A strand along the DUF5060 domain-containing protein from Eubacteriales, together with the hydrophobic and acidic side chains beside it, forms the main surface that this nanobody covers.

Target sequence: MIQNKMFELVFQGEKPDGSETLADIKAVFTNGNSSQSVKGFYDGNGTYKVRFLPREAGVYSWKVTGAVEAEGQEKSMSSIPGT

Starting nanobody: QVKLQQSGGGLVQPGGSLRLSCAASESIVSDSIVGWYRQAPGNQRELVATIDTDGTTNYADSVKGRFTISRDNAKNTVYLQMNNLEPGDTAVYYCNLQYRPSENRLLIYWGQGTQVTVSS

Predicted structure:
Amino acid sequence: MIQNKMFELVFQGEKPDGSETLADIKAVFTNGNSSQSVKGFYDGNGTYKVRFLPREAGVYSWKVTGAVEAEGQEKSMSSIPGT
Amino acid sequence: QVKLQQSGGGLVQPGGSLRLSCAASESIVSDSIVGWYRQAPGNQRELVATIDTDGTTNYADSVKGRFTISRDNAKNTVYLQMNNLEPGDTAVYYCNLQYRPSENRLLIYWGQGTQVTVSS
């Protein structure tokens, strides 16, 4: 994950049976004192995606719920502006 | 498309052993963080064990000393050896691979699930 660059989570494969809906996937990214919620989407062929733009460097904890359930951490590396 | 094929579950008596397998359709196991999760009816899915790309393992407290995660990179396969099984281990077990093709993309694969039932 790189600060100010789009990060993408891609989910593929089988999961516990659910009445899957294309709009029913949500992710929460947490960095220290703030949390940001984003909606994921279905991209065909059993593939779900979440796109997140980190504005800060540091460690983000993320949790995805709905049609796909997962959690993890991503370190957002500082972006050095072209100066 | 990468697929994870699970096998090795079933019915076992308390104190018994099972080995779960999770085979990947592409050569990505050595470069992935691998996890085993389980879900009993009426419960949330819980992490059981992980093995990192460098071989570092981590286990849930409820399974430490009884379960061992391992991998065979030549076979693109991950294992969960479960010893001294208890009725509380009854669940559907899922393997999970997290593969990073670039700094800005994380690919997460799930297996189909394998039922493990521990009953007398």

Residues are numbered sequentially along each chain, not by an antibody scheme. At the start, the binder's CDR3 loop pairs backbone to backbone with the target's strand at E8, V10 and Q12. Every structure and binding outcome here comes from computation, not experiment. Each variant is made from the template, the best design so far, and compared with it.

## Variant 1: position 98

What does Q98N, a shorter amide in the binder's CDR3, do?

Result: The predicted effect is positive, and N98 enters the template. Neither residue holds a steady contact with the target. Elsewhere, binder I108 and W110 lose backbone hydrogen bonds to target Q12, and binder R105 comes near the like-charged target K49. These changes do not explain the gain.

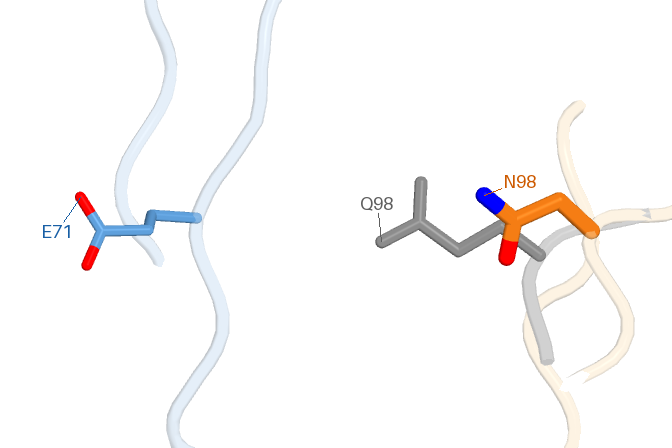
Q98N near target E71, with the old side chain in gray, the new one in orange and target residues in blue. These views use one predicted model apiece and draw its polar contacts as dashes; some don't hold up in repeat predictions, and the text doesn't count them.

## Variant 2: position 106

How does the aromatic replacement L106Y fare?

Result: The modelled interaction gets much weaker. Binder L106 packs against target F7 and L9 while its backbone bonds to E8 and V10. Tyrosine yields no reliable binding pose, perhaps because its rigid ring fits this spot poorly.

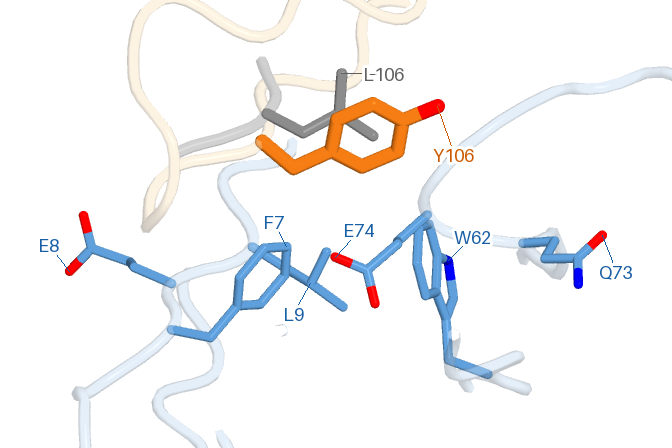
L106Y with target F7, E8, L9, W62, Q73 and E74.

## Variant 3: position 100

What happens when R100I exchanges a charge for a hydrophobic group?

Result: The predicted effect is strongly negative. Binder R100 forms a salt bridge with target E74, which isoleucine cannot make, and the variant cannot be placed on the target with confidence. The charge pair probably helps anchor the loop.

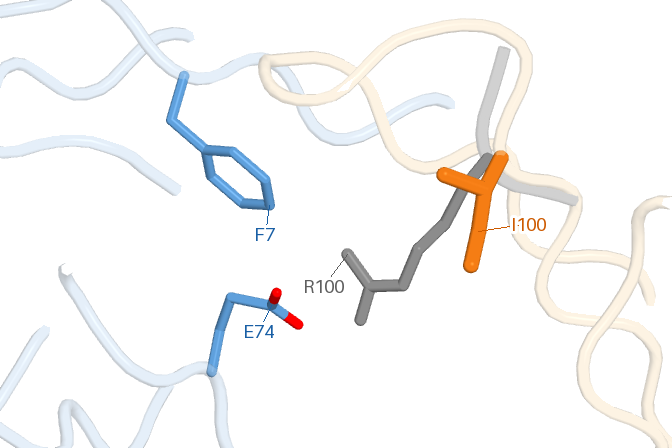
R100I with target F7 and E74.

## Variant 4: position 107

What comes of trimming a side chain with L107A?

Result: The modelled interaction gets stronger, and A107 is carried forward. Alanine still rests against target V10, as leucine does. Binder R105 now packs there too, and framework Q1 meets target N45. The smaller side chain may let its neighbours settle closer.

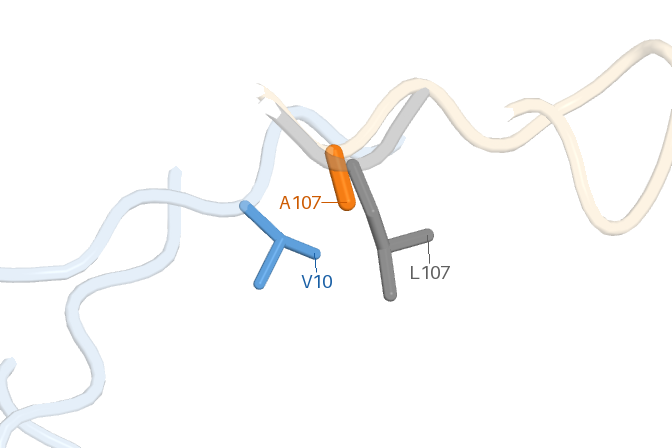
L107A with target V10.

## Variant 5: positions 106 and 108

How do L106R and I108V behave together?

Result: The predicted effect is sharply negative. Binder R106 gains a salt bridge to target E74 and keeps F7, but gives up L9. Binder I108 touches target F11 and W62, whereas valine reaches only F11. The backbone bonds survive, so lost hydrophobic packing is a likely cause, though this pair alone cannot apportion it.

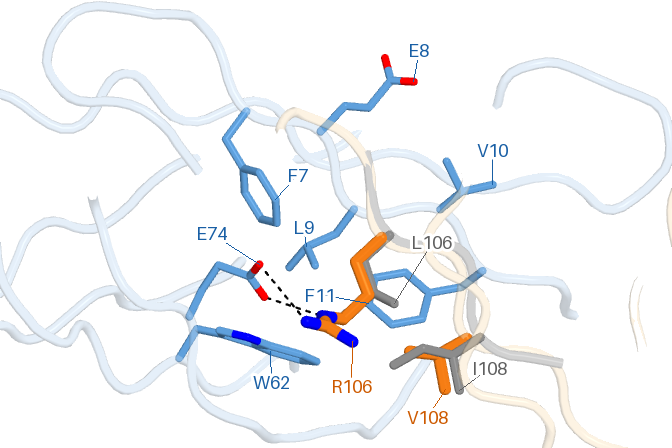
L106R and I108V with target F7, L9, F11, W62 and E74.

## Variant 6: position 98

What does restoring glutamine with N98Q do now that A107 is present?

Result: The modelled interaction weakens, so N98 stays. Again neither amide makes a lasting target contact. The preference for asparagine holds in both backgrounds and may reflect an influence on loop shape.

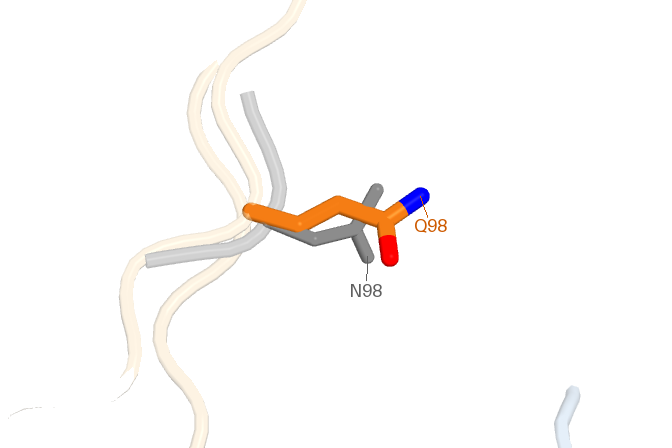
N98Q, with no target residue near enough to be drawn.

## Variant 7: positions 106 and 108

What follows from combining L106M with I108S?

Result: A large negative effect is predicted. Binder M106 keeps target L9 but trades F7 for W62. The small, polar S108 keeps F11 and loses W62, and binder Q1 leaves target N45. Poorer coverage of the hydrophobic patch is plausible, but neither replacement can be singled out.

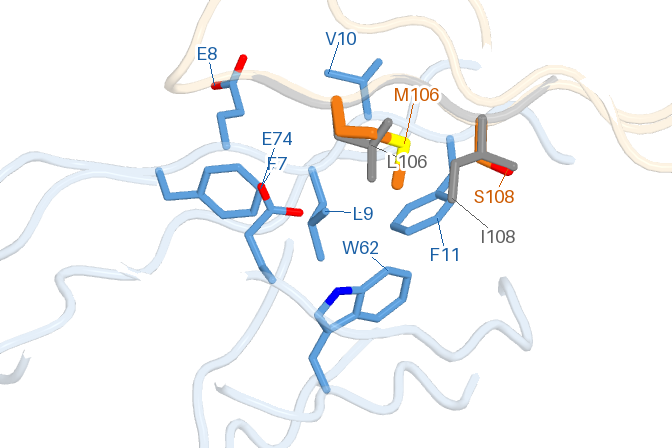
L106M and I108S with target F7, L9, F11 and W62.

## Variant 8: positions 108 and 109

How does I108M paired with Y109N compare?

Result: The modelled interaction gets weaker. Binder M108 preserves isoleucine's contacts with target V10, F11 and W62. Binder Y109 lies against target Q12, which the shorter asparagine only grazes. That is the visible loss, although methionine may carry a cost of its own.

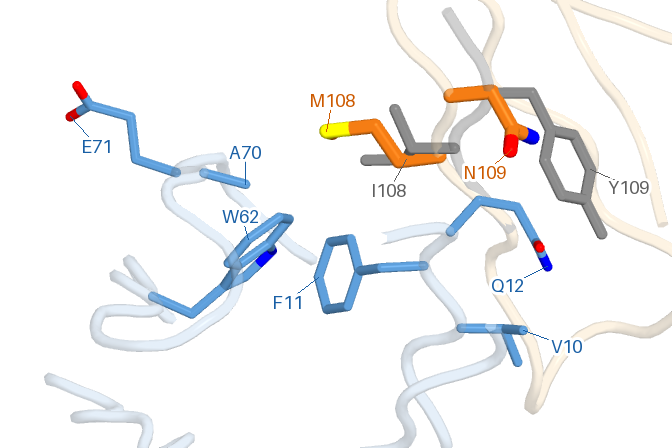
I108M and Y109N with target V10, F11, Q12 and W62.

## Variant 9: position 106

What does the switch between isomers, L106I, change?

Result: The predicted effect is heavily negative. Isoleucine retains the packing on target F7 and L9 and both backbone bonds, and it also touches E74. The contacts do not account for so large a drop. Branching nearer the backbone may spoil the fit or put a nonpolar group against that acid.

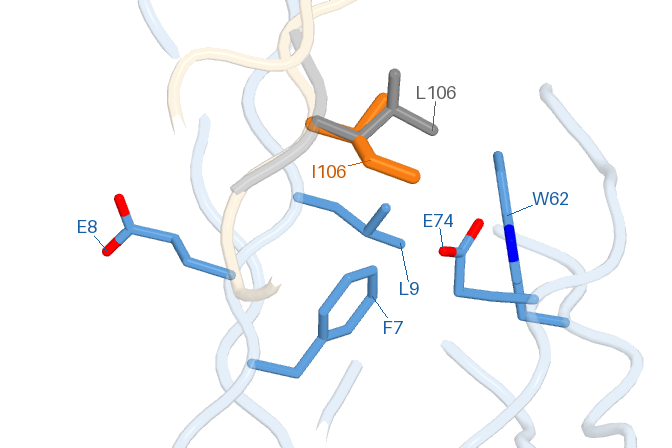
L106I with target F7, E8, L9, W62 and E74.

## Variant 10: position 109

What is the effect of Y109T by itself?

Result: The modelled interaction becomes far weaker. Threonine hardly reaches target Q12. Binder Q1 loses target N45 and binder A107 loses target V10, while binder R105 adds packing on target E8. As asparagine also hints, tyrosine's broad ring seems to help seat this end of the loop.

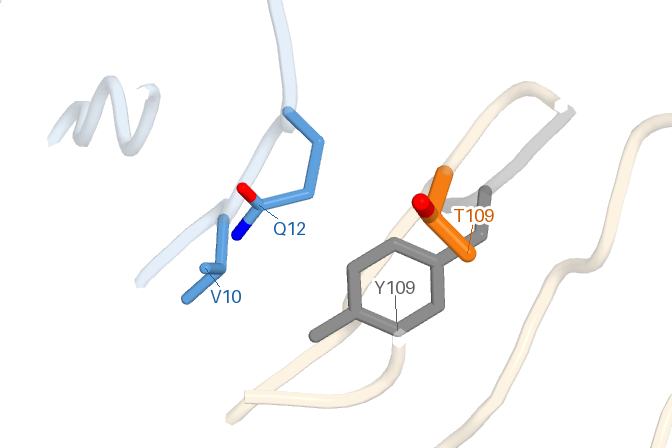
Y109T with target V10 and Q12.

## Variant 11: position 104

How does N104V, from polar to hydrophobic, turn out?

Result: The predicted effect is roughly neutral, and the template keeps N104. Asparagine hydrogen-bonds to the backbone of target I2, while valine packs against that residue instead. Both keep the backbone bond to target E8, which may be what matters here.

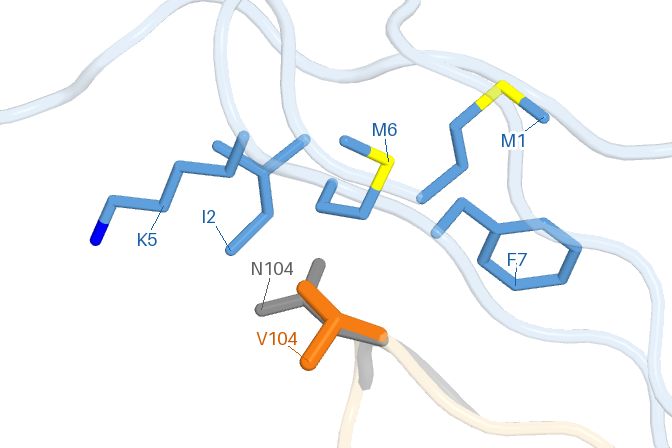
N104V with target M1, I2, K5, M6 and F7.

## Variant 12: position 106

What does L106R do without a second replacement?

Result: The modelled interaction is weaker. Arginine again bridges to target E74 and keeps F7 while losing L9, so the new charge pair apparently fails to make up for leucine's fit. The drop is smaller than in variant 5, suggesting that I108V adds to the damage there.

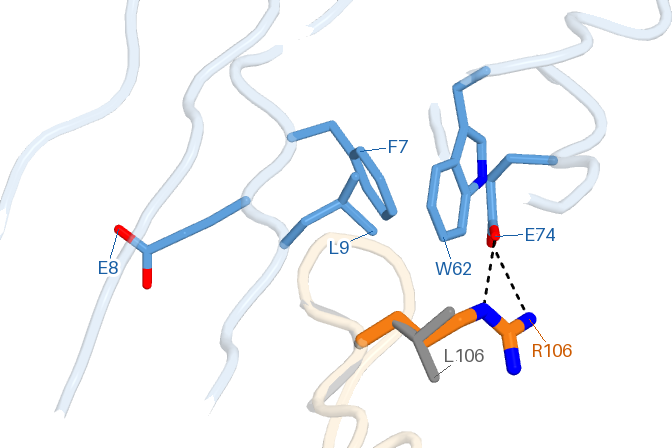
L106R with target F7, E8, L9, W62 and E74.

## Variant 13: positions 107 and 109

What happens with A107P and Y109H together?

Result: The predicted effect is very negative. In the template these positions touch target V10 and Q12, but this variant has no dependable pose. Proline could distort the paired strand, and histidine offers a smaller ring than tyrosine. Either or both may be responsible.

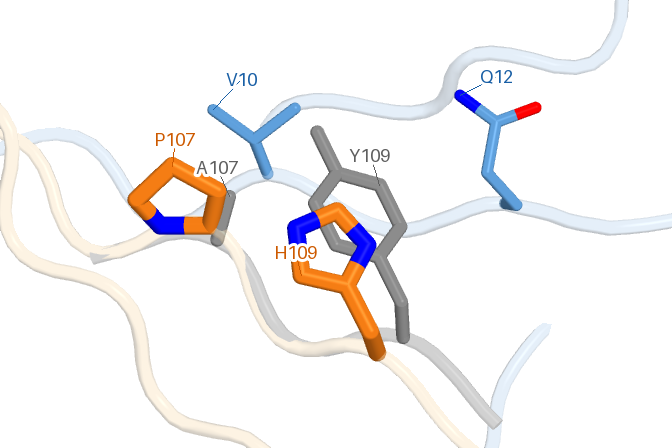
A107P and Y109H with target V10 and Q12.

## Variant 14: position 104

What does removing the side chain with N104G do?

Result: The modelled interaction is essentially unchanged, and N104 remains. Glycine drops the hydrogen bond to target I2 but keeps the backbone bond to E8, while binder E103 gains a hydrogen bond to the backbone of target M1. Together with valine, this suggests that position 104 works mainly through its backbone.

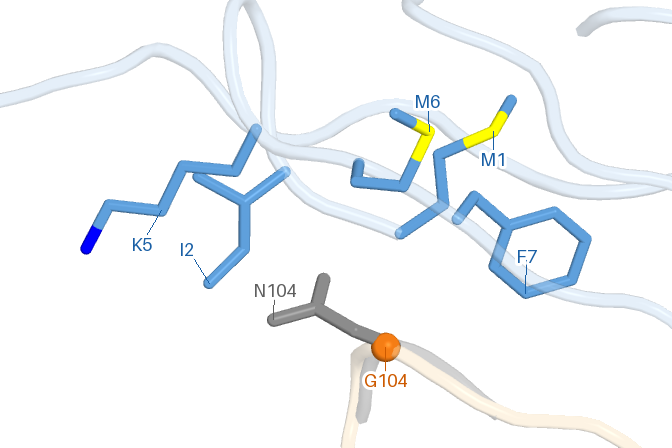
N104G with target M1, I2, K5, M6 and F7.

## Variant 15: position 108

How does the smaller, more polar I108T perform?

Result: Its predicted effect is negative. Threonine keeps target F11 and the backbone bond to V10 but, like valine and serine, misses W62. Binder L106 also loses target F7. Position 108 appears to need enough nonpolar reach to span F11 and W62.

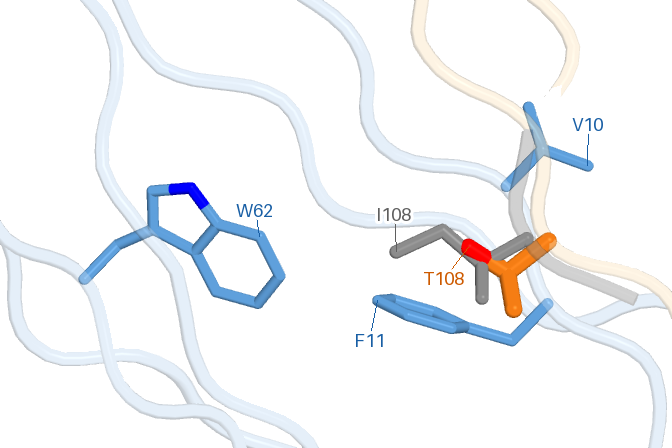
I108T with target V10, F11 and W62.

## Variant 16: positions 105 and 107

What comes of combining R105I with A107G?

Result: The modelled interaction gets stronger, and both replacements join the template. Binder R105 has a salt bridge to target E8 and packs on V10, whereas isoleucine only brushes F7, E8 and V10. Glycine at 107 scarcely meets V10. Contacts thin out, so they do not explain the gain, and neither replacement can be credited alone.

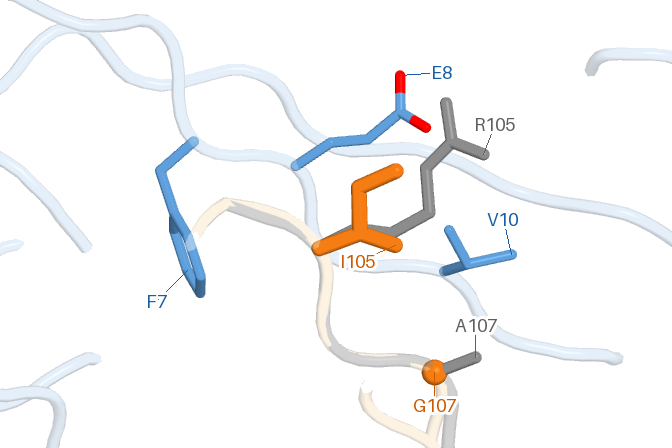
R105I and A107G with target F7, E8 and V10.

## What this target wants

The best design overall carries Q98N, R105I and L107G, the last reached through alanine. Its interface is modelled with confidence, and its predicted binding is far better than that of the starting nanobody.

Final nanobody: QVKLQQSGGGLVQPGGSLRLSCAASESIVSDSIVGWYRQAPGNQRELVATIDTDGTTNYADSVKGRFTISRDNAKNTVYLQMNNLEPGDTAVYYCNLNYRPSENILGIYWGQGTQVTVSS

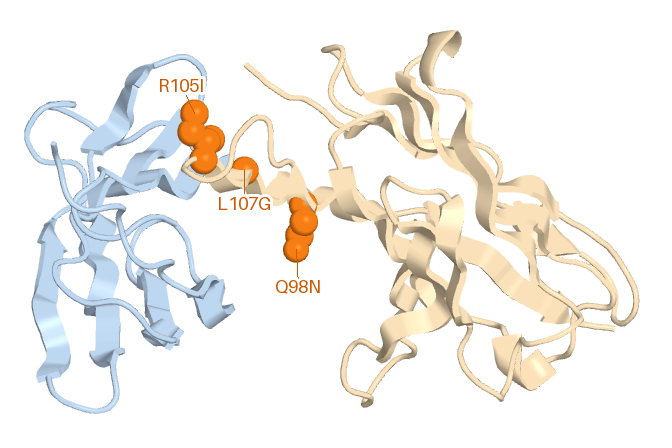
The whole final complex, with the target in pale blue, the binder in pale orange and the side chains that differ from the start as orange spheres.

The predictions favor a CDR3 that extends the target's sheet, with the backbones of binder residues 103, 104, 106 and 108 bonding to target M1, E8 and V10. Four binder side chains appear to carry the interface: a positive R100 opposite target E74, leucine specifically at 106 against F7 and L9, a hydrophobic I108 across F11 and W62, and an aromatic Y109 over Q12. Framework Q1 adds a contact with target N45.

They also favor asparagine over glutamine at binder position 98 and a small residue at 107, with glycine tested only alongside I105. Position 104 tolerates valine or glycine, and the salt bridge from 105 to target E8 appears dispensable in the final design. The changes to avoid, by these predictions, are removing the charge at 100, replacing L106 even with its isomer, and shrinking 108 or 109. Proline at 107 is suspect too, though it is never tested alone.